# Substitutions in a minibinder against the AmbE carrier domain

The target is the carrier domain of AmbE, the AMB antimetabolite synthetase of Pseudomonas aeruginosa.

Target sequence: APANATEAALLEIWKSVLKRPAIGVSDNFFQVGGDSIRLIQMQVMAREAGLAFTLRDVFNHQSIRELARLLAAPA

Starting binder sequence: SNVKTVEDEKAMIRRIRAFVARAVKLAIENGEEESLIATLNLLLANIREIRDEDRDDPTPDGIEVYGDFTDLISEIEDYVEELKESAAQ

Folding the sequences together gives this model.
């Protein structure tokens, strides 16, 4: 279950992009059907929700939990 | 900020290359070239940004990584042209 609003937002975006209703916040994006094309779709949707991250960020932080932690980290 | 190694960069490039090649084949087979062109142009913008992180790195590793991303950009640009030619037929 998502622990915060960032995780909840990413969870809904991942469900939409991956067309899967059952996604866990610890699931690996690329293991559950993600690819570089779907990653771009996720990035666009996330930006519209106020969440900015790079392609590199996703390759380095491949679960919702990891990516959300990056987005919460101080600059 | 990112922690990166040459090995990490090469792994990312390999994954992108494989995914793009597969996507191009499917788009041509399904007549979805224009949609993929739009997505690949966004992907190119992302890759150019990543490559430019190393623009001023004078180390041999930095020069190599910059070159590897430049090669990937060229490959994807070639695919975009292929898709445009396919869509025009």
């Amino acid at each position: 279950a998502p622990a915060n609003a960032t995780e909840a937002a990413l969870l809904e975006i991942w469900k939409s992009v991956l067309k899967r209703p059952a996604i866990g916040v610890s699931d690996n994006f690329f293991q559950v059907g993600g690819d570089s094309i779907r990653l771009i779709q996720m990035q666009v949707m996330a930006r519209e929700a106020g969440l900015a991250f790079t392609l590199r960020d996703v390759f380095n932080h491949q679960s919702i939990r990891e990516l959300a932690r990056l987005l919460a980290a101080p600059a | 900020s990112n922690v990166k190694t040459v090995e990490d960069e090469k792994a990312m490039i390999r994954r992108i290359r494989a995914f793009v090649a597969r996507a191009v084949k499917l788009a041509i087979e399904n007549g979805e070239e224009e949609s993929l062109i739009a997505t690949l142009n966004l992907l190119l913008a992302n890759i150019r940004e990543i490559r430019d992180e190393d623009r001023d790195d004078p180390t041999p590793d930095g020069i190599e990584v910059y070159g590897d991303f430049t090669d990937l950009i060229s490959e994807i640009e070639d695919y975009v042209e292929e898709l445009k030619e396919s869509a025009a037929q």

Every structure and binding outcome described here is a computational prediction, not a measurement.

## Step 1: K4W+A23N+I47L

Status of K4W+A23N+I47L: predicted affinity improves over the starting design, and this variant becomes the incumbent, the best design so far. The starting binder cannot be placed reliably on the target, whereas now all three new side chains have partners. W4, in a binder loop, lies against target R56, F59 and N60. N23, on binder helix 1, hydrogen-bonds to target D35 and touches I37, while L47, on binder helix 2, meets target L55.

A broad aromatic ring, a polar amide and an aliphatic chain each plausibly suit their patch, but they arrive together, so none can take the credit alone.

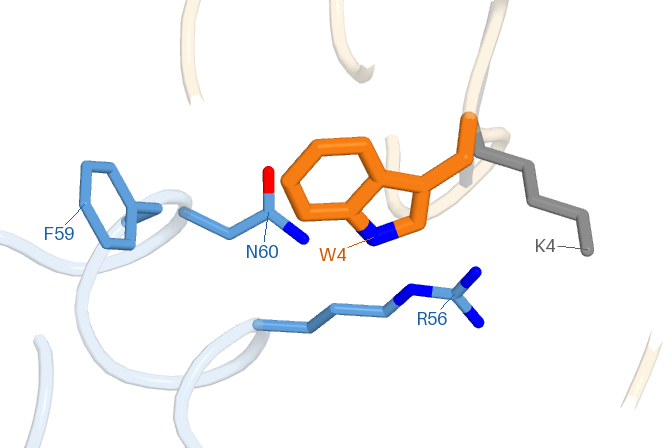
K4W beside target R56, F59 and N60, with the old side chain in gray, the new one in orange and target residues in blue. Dashes in these pictures mark polar contacts in a single prediction; the description keeps to bonds found in a majority of the models.

## Step 2: D68L

D68L appears inconsequential for predicted binding, so the incumbent stays. Neither aspartate nor leucine at this helix 3 position keeps any contact with the target, which probably explains why so large a chemical change matters so little. Elsewhere, binder N2 settles against target N60 and hydrogen-bonds to it, without evident benefit.

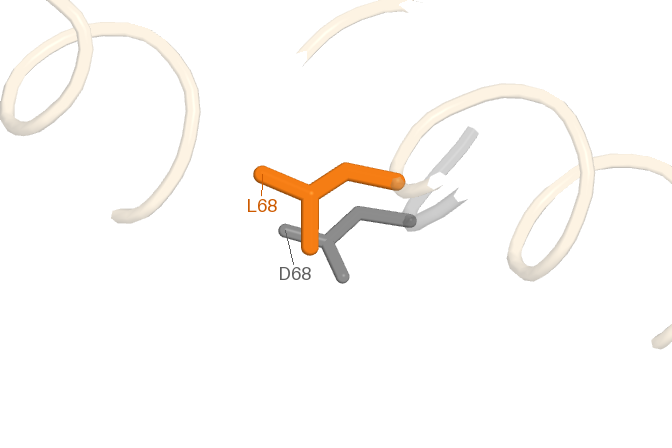
D68L, with no target residue near enough to be drawn.

## Step 3: N2Q

Bearing the N2Q substitution, the binder is predicted to bind with about unchanged strength, and N2 is kept. This loop asparagine only grazes target N60 and H61. Glutamine, one methylene longer, hydrogen-bonds to both, but such bonds may do little more than replace bonds to water.

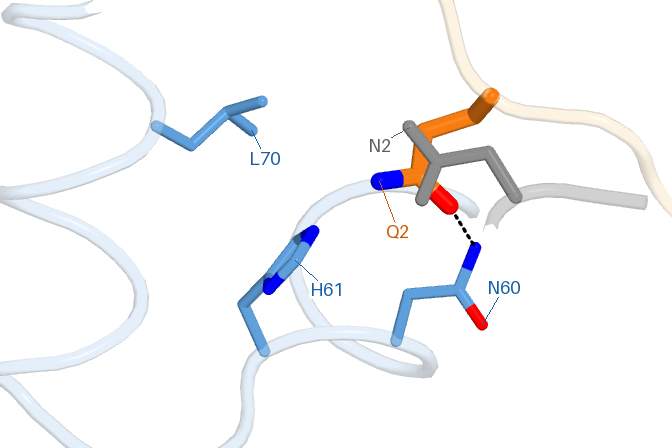
N2Q with target N60, H61 and L70.

## Step 4: N2H

Status of N2H: predicted affinity diminishes versus the incumbent, which stands. Where asparagine skims target N60 and H61, histidine skims R56, D57 and N60. Binder W4 loses its contact with target N60, and binder R15 leaves target F30 while gaining a hydrogen bond to Q62. The cost may therefore lie in how the ring disturbs other binder contacts.

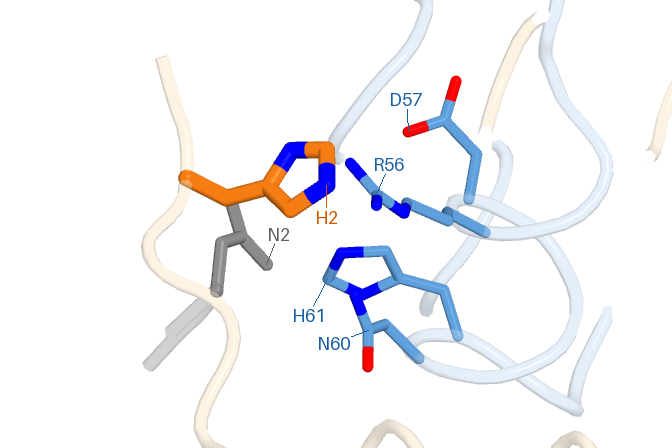
N2H with target R56, D57, N60 and H61.

## Step 5: N2A+L36W+E53Y

N2A+L36W+E53Y appears highly detrimental to predicted binding and is set aside. In the incumbent, N2 is peripheral, but on helix 2, L36 rests on target I37 and binder E53 forms a salt bridge with target R56. The variant has no dependable docked position. Tryptophan may be too bulky, and tyrosine cannot supply the negative charge, though this step does not separate the three effects.

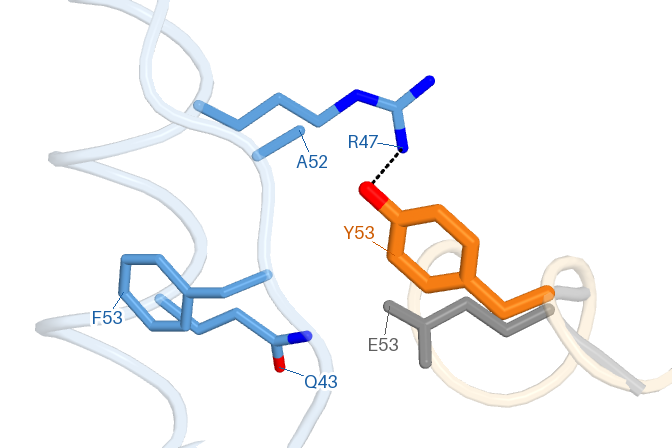
E53Y, with the old binder laid onto the new pose and target Q43, R47, A52 and F53 drawn.

## Step 6: L36M

Bearing L36M, the binder is predicted to bind far less strongly, so leucine stays. With this single change, a complex in which L36 covers target I37 gives way to an uncertain placement. Methionine is also hydrophobic, but it is unbranched and more flexible, which suggests that leucine's shape matters here.

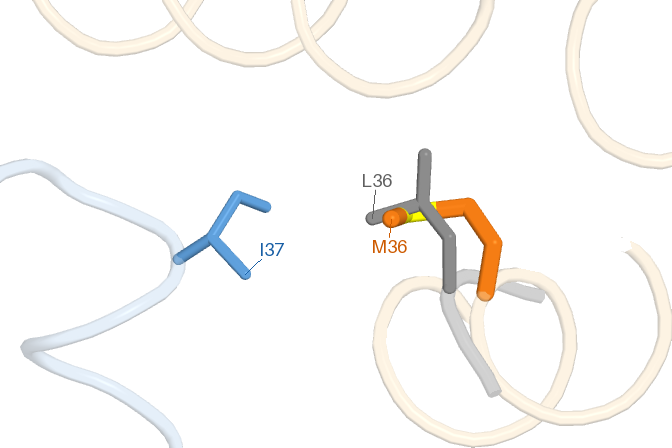
L36M with target I37.

## Step 7: F19K

Status of F19K: computed affinity falls below the incumbent's, and the substitution is dropped. On helix 1, F19 lies against target F30, D35 and S36. One might expect lysine to pair with that aspartate, yet no well-defined complex emerges. A flexible, positively charged chain seems a poor match for this patch.

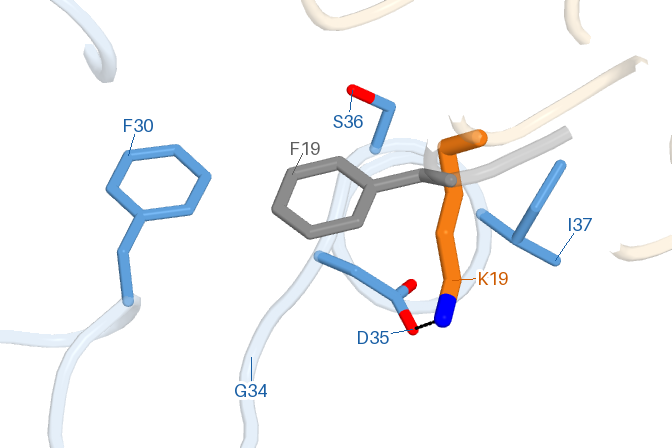
F19K with target F30, G34, D35, S36 and I37.

## Step 8: N23L

N23L appears strongly detrimental to modelled binding, and N23 remains. The asparagine hydrogen-bonds to target D35 while touching I37, whereas the leucine variant cannot be docked with any certainty. Leucine is similar in size but has no side-chain hydrogen-bond donor, so the polar amide is probably what this position needs.

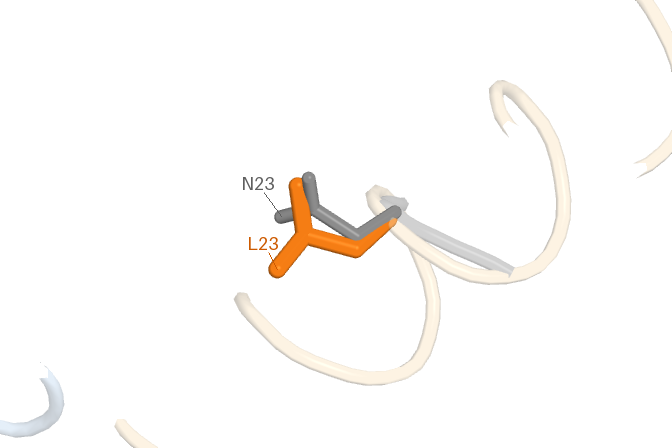
N23L, with the old binder laid onto the new pose and no target residue near enough to be drawn.

## Step 9: D54Y

Bearing D54Y, the binder is predicted to bind far more strongly and becomes the incumbent. The local contacts do not explain this, since both side chains at this helix 2 position merely brush target R56. The gains lie elsewhere: binder M12 now meets target L55, and binder N23 adds a hydrogen bond to target R38. Tyrosine may act indirectly, by changing how the helices sit on the target.

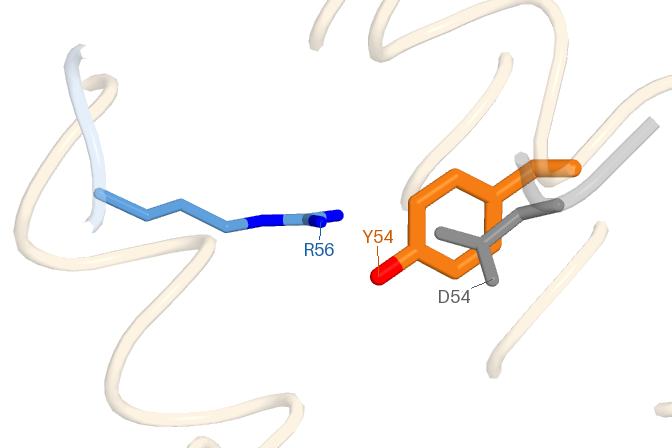
D54Y with target R56.

## Step 10: N46H

Status of N46H: predicted affinity declines, leaving the incumbent in place. On helix 2, N46 hydrogen-bonds to target Q43 and touches L55. Histidine keeps both interactions and adds packing against Q43, but binder I50 loses its hold on target L55. The larger ring may gain its contact at the expense of a more useful hydrophobic one.

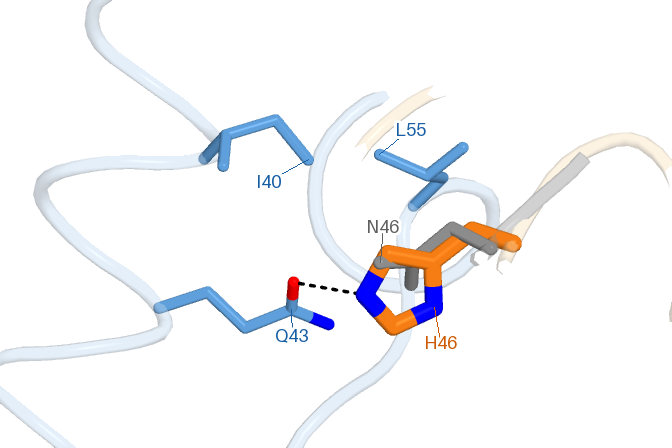
N46H with target I40, Q43 and L55.

## Step 11: F19Y

F19Y appears slightly beneficial to predicted binding and is carried forward. Tyrosine rests on target F30, D35 and S36, just as phenylalanine does. Its hydroxyl may suit these partly polar surroundings, but no new contact accounts for the small gain.

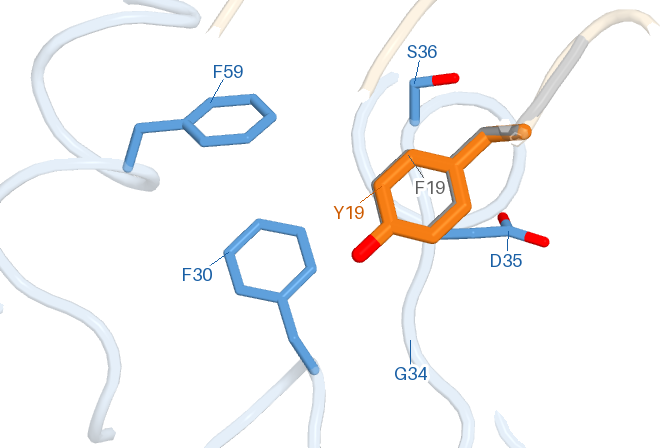
F19Y with target F30, G34, D35, S36 and F59.

## Step 12: I16S

Bearing I16S, the binder is expected to bind far more weakly, so I16 is retained. This helix 1 isoleucine sits against target S36 and F59, and with serine the binder no longer finds a reliable position. A small polar side chain probably leaves that space unfilled, and it may also weaken the helix.

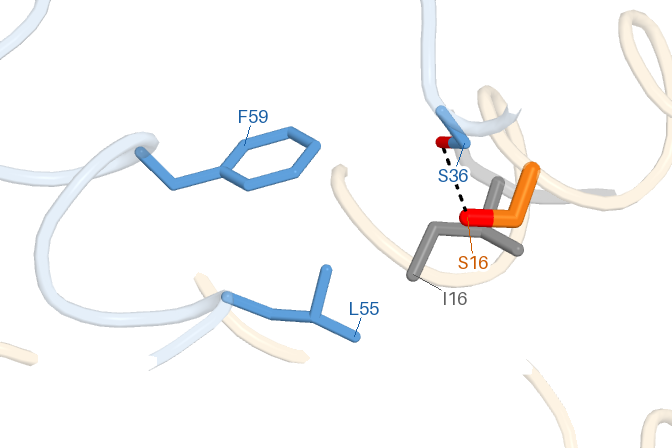
I16S with target S36, L55 and F59.

## Step 13: L42I

Status of L42I: predicted affinity is roughly retained, and the incumbent keeps leucine. Both isomers reach target I40 from helix 2, suggesting that either branching pattern fits. Binder N2 gains packing on target N60 and a hydrogen bond to its backbone, and binder I50 reaches target R56, but these additions bring no clear advantage.

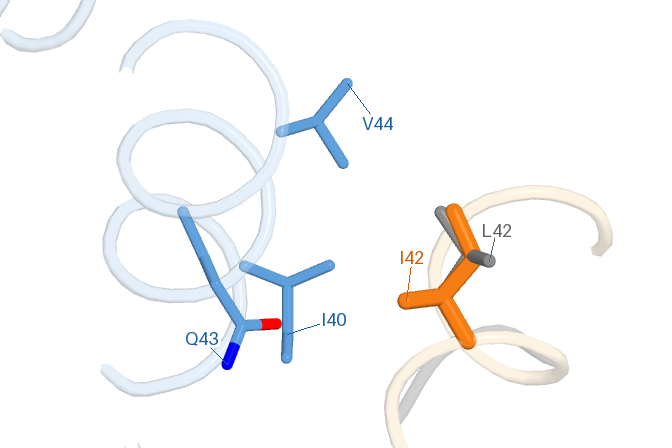
L42I with target I40, Q43 and V44.

## Step 14: A11P+Y19D+I76V

A11P+Y19D+I76V appears beneficial to predicted binding, and all three substitutions enter the incumbent. Positions 11, on helix 1, and 76, on helix 3, have no lasting target contact before or after. At position 19, aspartate gives up the ring's contact with target F30, stays against D35 and S36, and hydrogen-bonds to both the side chain and backbone of S36. Binder R15 also gains a hydrogen bond to the backbone of target G34, while binder I16 loses target F59.

The gain comes despite binder D19 lying near the like charge of target D35. Target S36 sits at the start of a helix, where free backbone amides generally welcome a negative side chain. That could offset the repulsion, and it would fit lysine faring poorly here while neutral rings are tolerated. Still, Y19D is not tested alone, and the other two substitutions could contribute through the binder's fold.

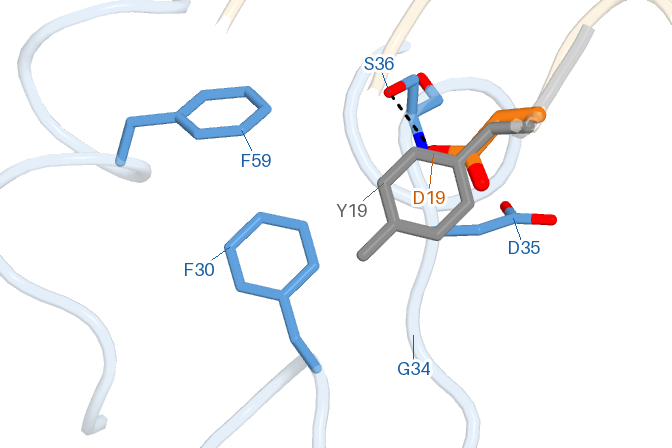
Y19D with target F30, G34, D35, S36 and F59.

## Step 15: M12W

Bearing M12W, the binder is predicted to bind less strongly, and methionine stays. From helix 1, M12 spans target L55, R56 and F59, while tryptophan keeps only F59 of these and reaches Q62. Binder W4 loses target N60, and binder R15 loses both target F59 and its bond to G34. Binder I16 regains target F59 and binder Y54 hydrogen-bonds to target R56, but this does not compensate. The rigid indole probably fits less well than a chain that can bend.

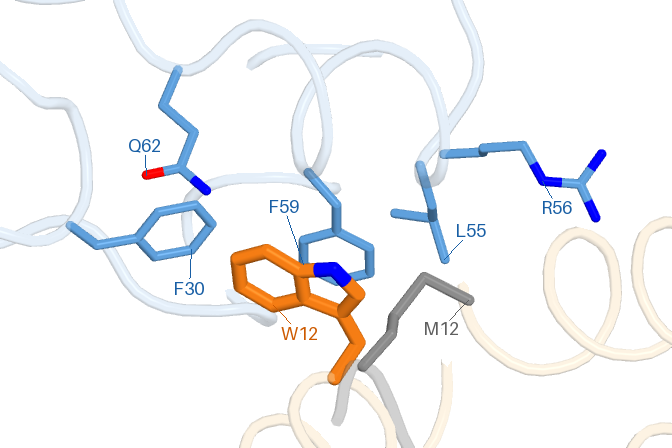
M12W with target F30, L55, R56, F59 and Q62.

## The best design and what the target wants

The highest-ranked variant is the incumbent from step 14, predicted to bind far better than the start and with a confidently modelled interface. Relative to the starting sequence, it carries K4W+A11P+F19D+A23N+I47L+D54Y+I76V.

Final binder sequence: SNVWTVEDEKPMIRRIRADVARNVKLAIENGEEESLIATLNLLLANLREIRDEYRDDPTPDGIEVYGDFTDLISEVEDYVEELKESAAQ

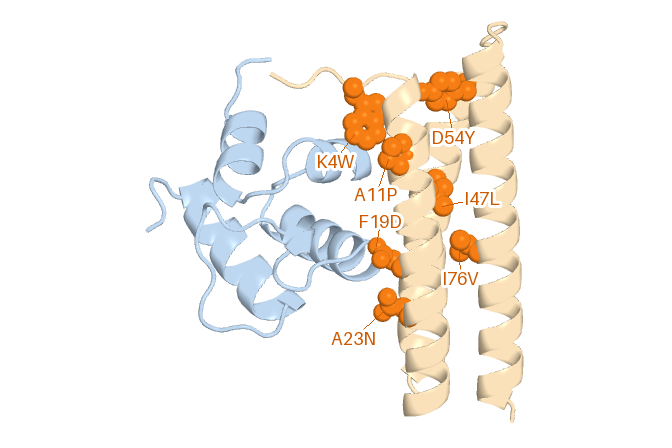
The whole final complex, with the target in pale blue, the binder in pale orange and side chains that differ from the start as orange spheres.

The predictions favor well-fitted nonpolar side chains over two target patches. Around target L55, R56 and F59, the binder supplies aromatic W4, flexible M12 and aliphatic I50, with I16 nearby on target S36. Target I37 and I40 are covered by binder L36, T39, L42 and L43. Position 42 accepts isoleucine, whereas position 36 does not tolerate even methionine.

Around target G34 to R38, they favor polar partners: an amide at binder position 23, a hydrogen bond from R15 to the target backbone, and a salt bridge from R22 to target D35. Binder position 19 accommodates an aromatic ring or, alongside P11 and V76, an aspartate bonded to target S36. Elsewhere, compact binder N46 pairs with target Q43, and binder E9 and E53 form salt bridges with target R56. Tyrosine is strongly preferred to aspartate at binder position 54, despite little direct contact.

The predictions disfavor tryptophan at binder position 12, histidine at 2 or 46, serine at 16, lysine at 19 and leucine at 23. Extra hydrogen bonds from position 2 bring no evident gain, and several variants that add contacts rank lower when they also displace existing packing.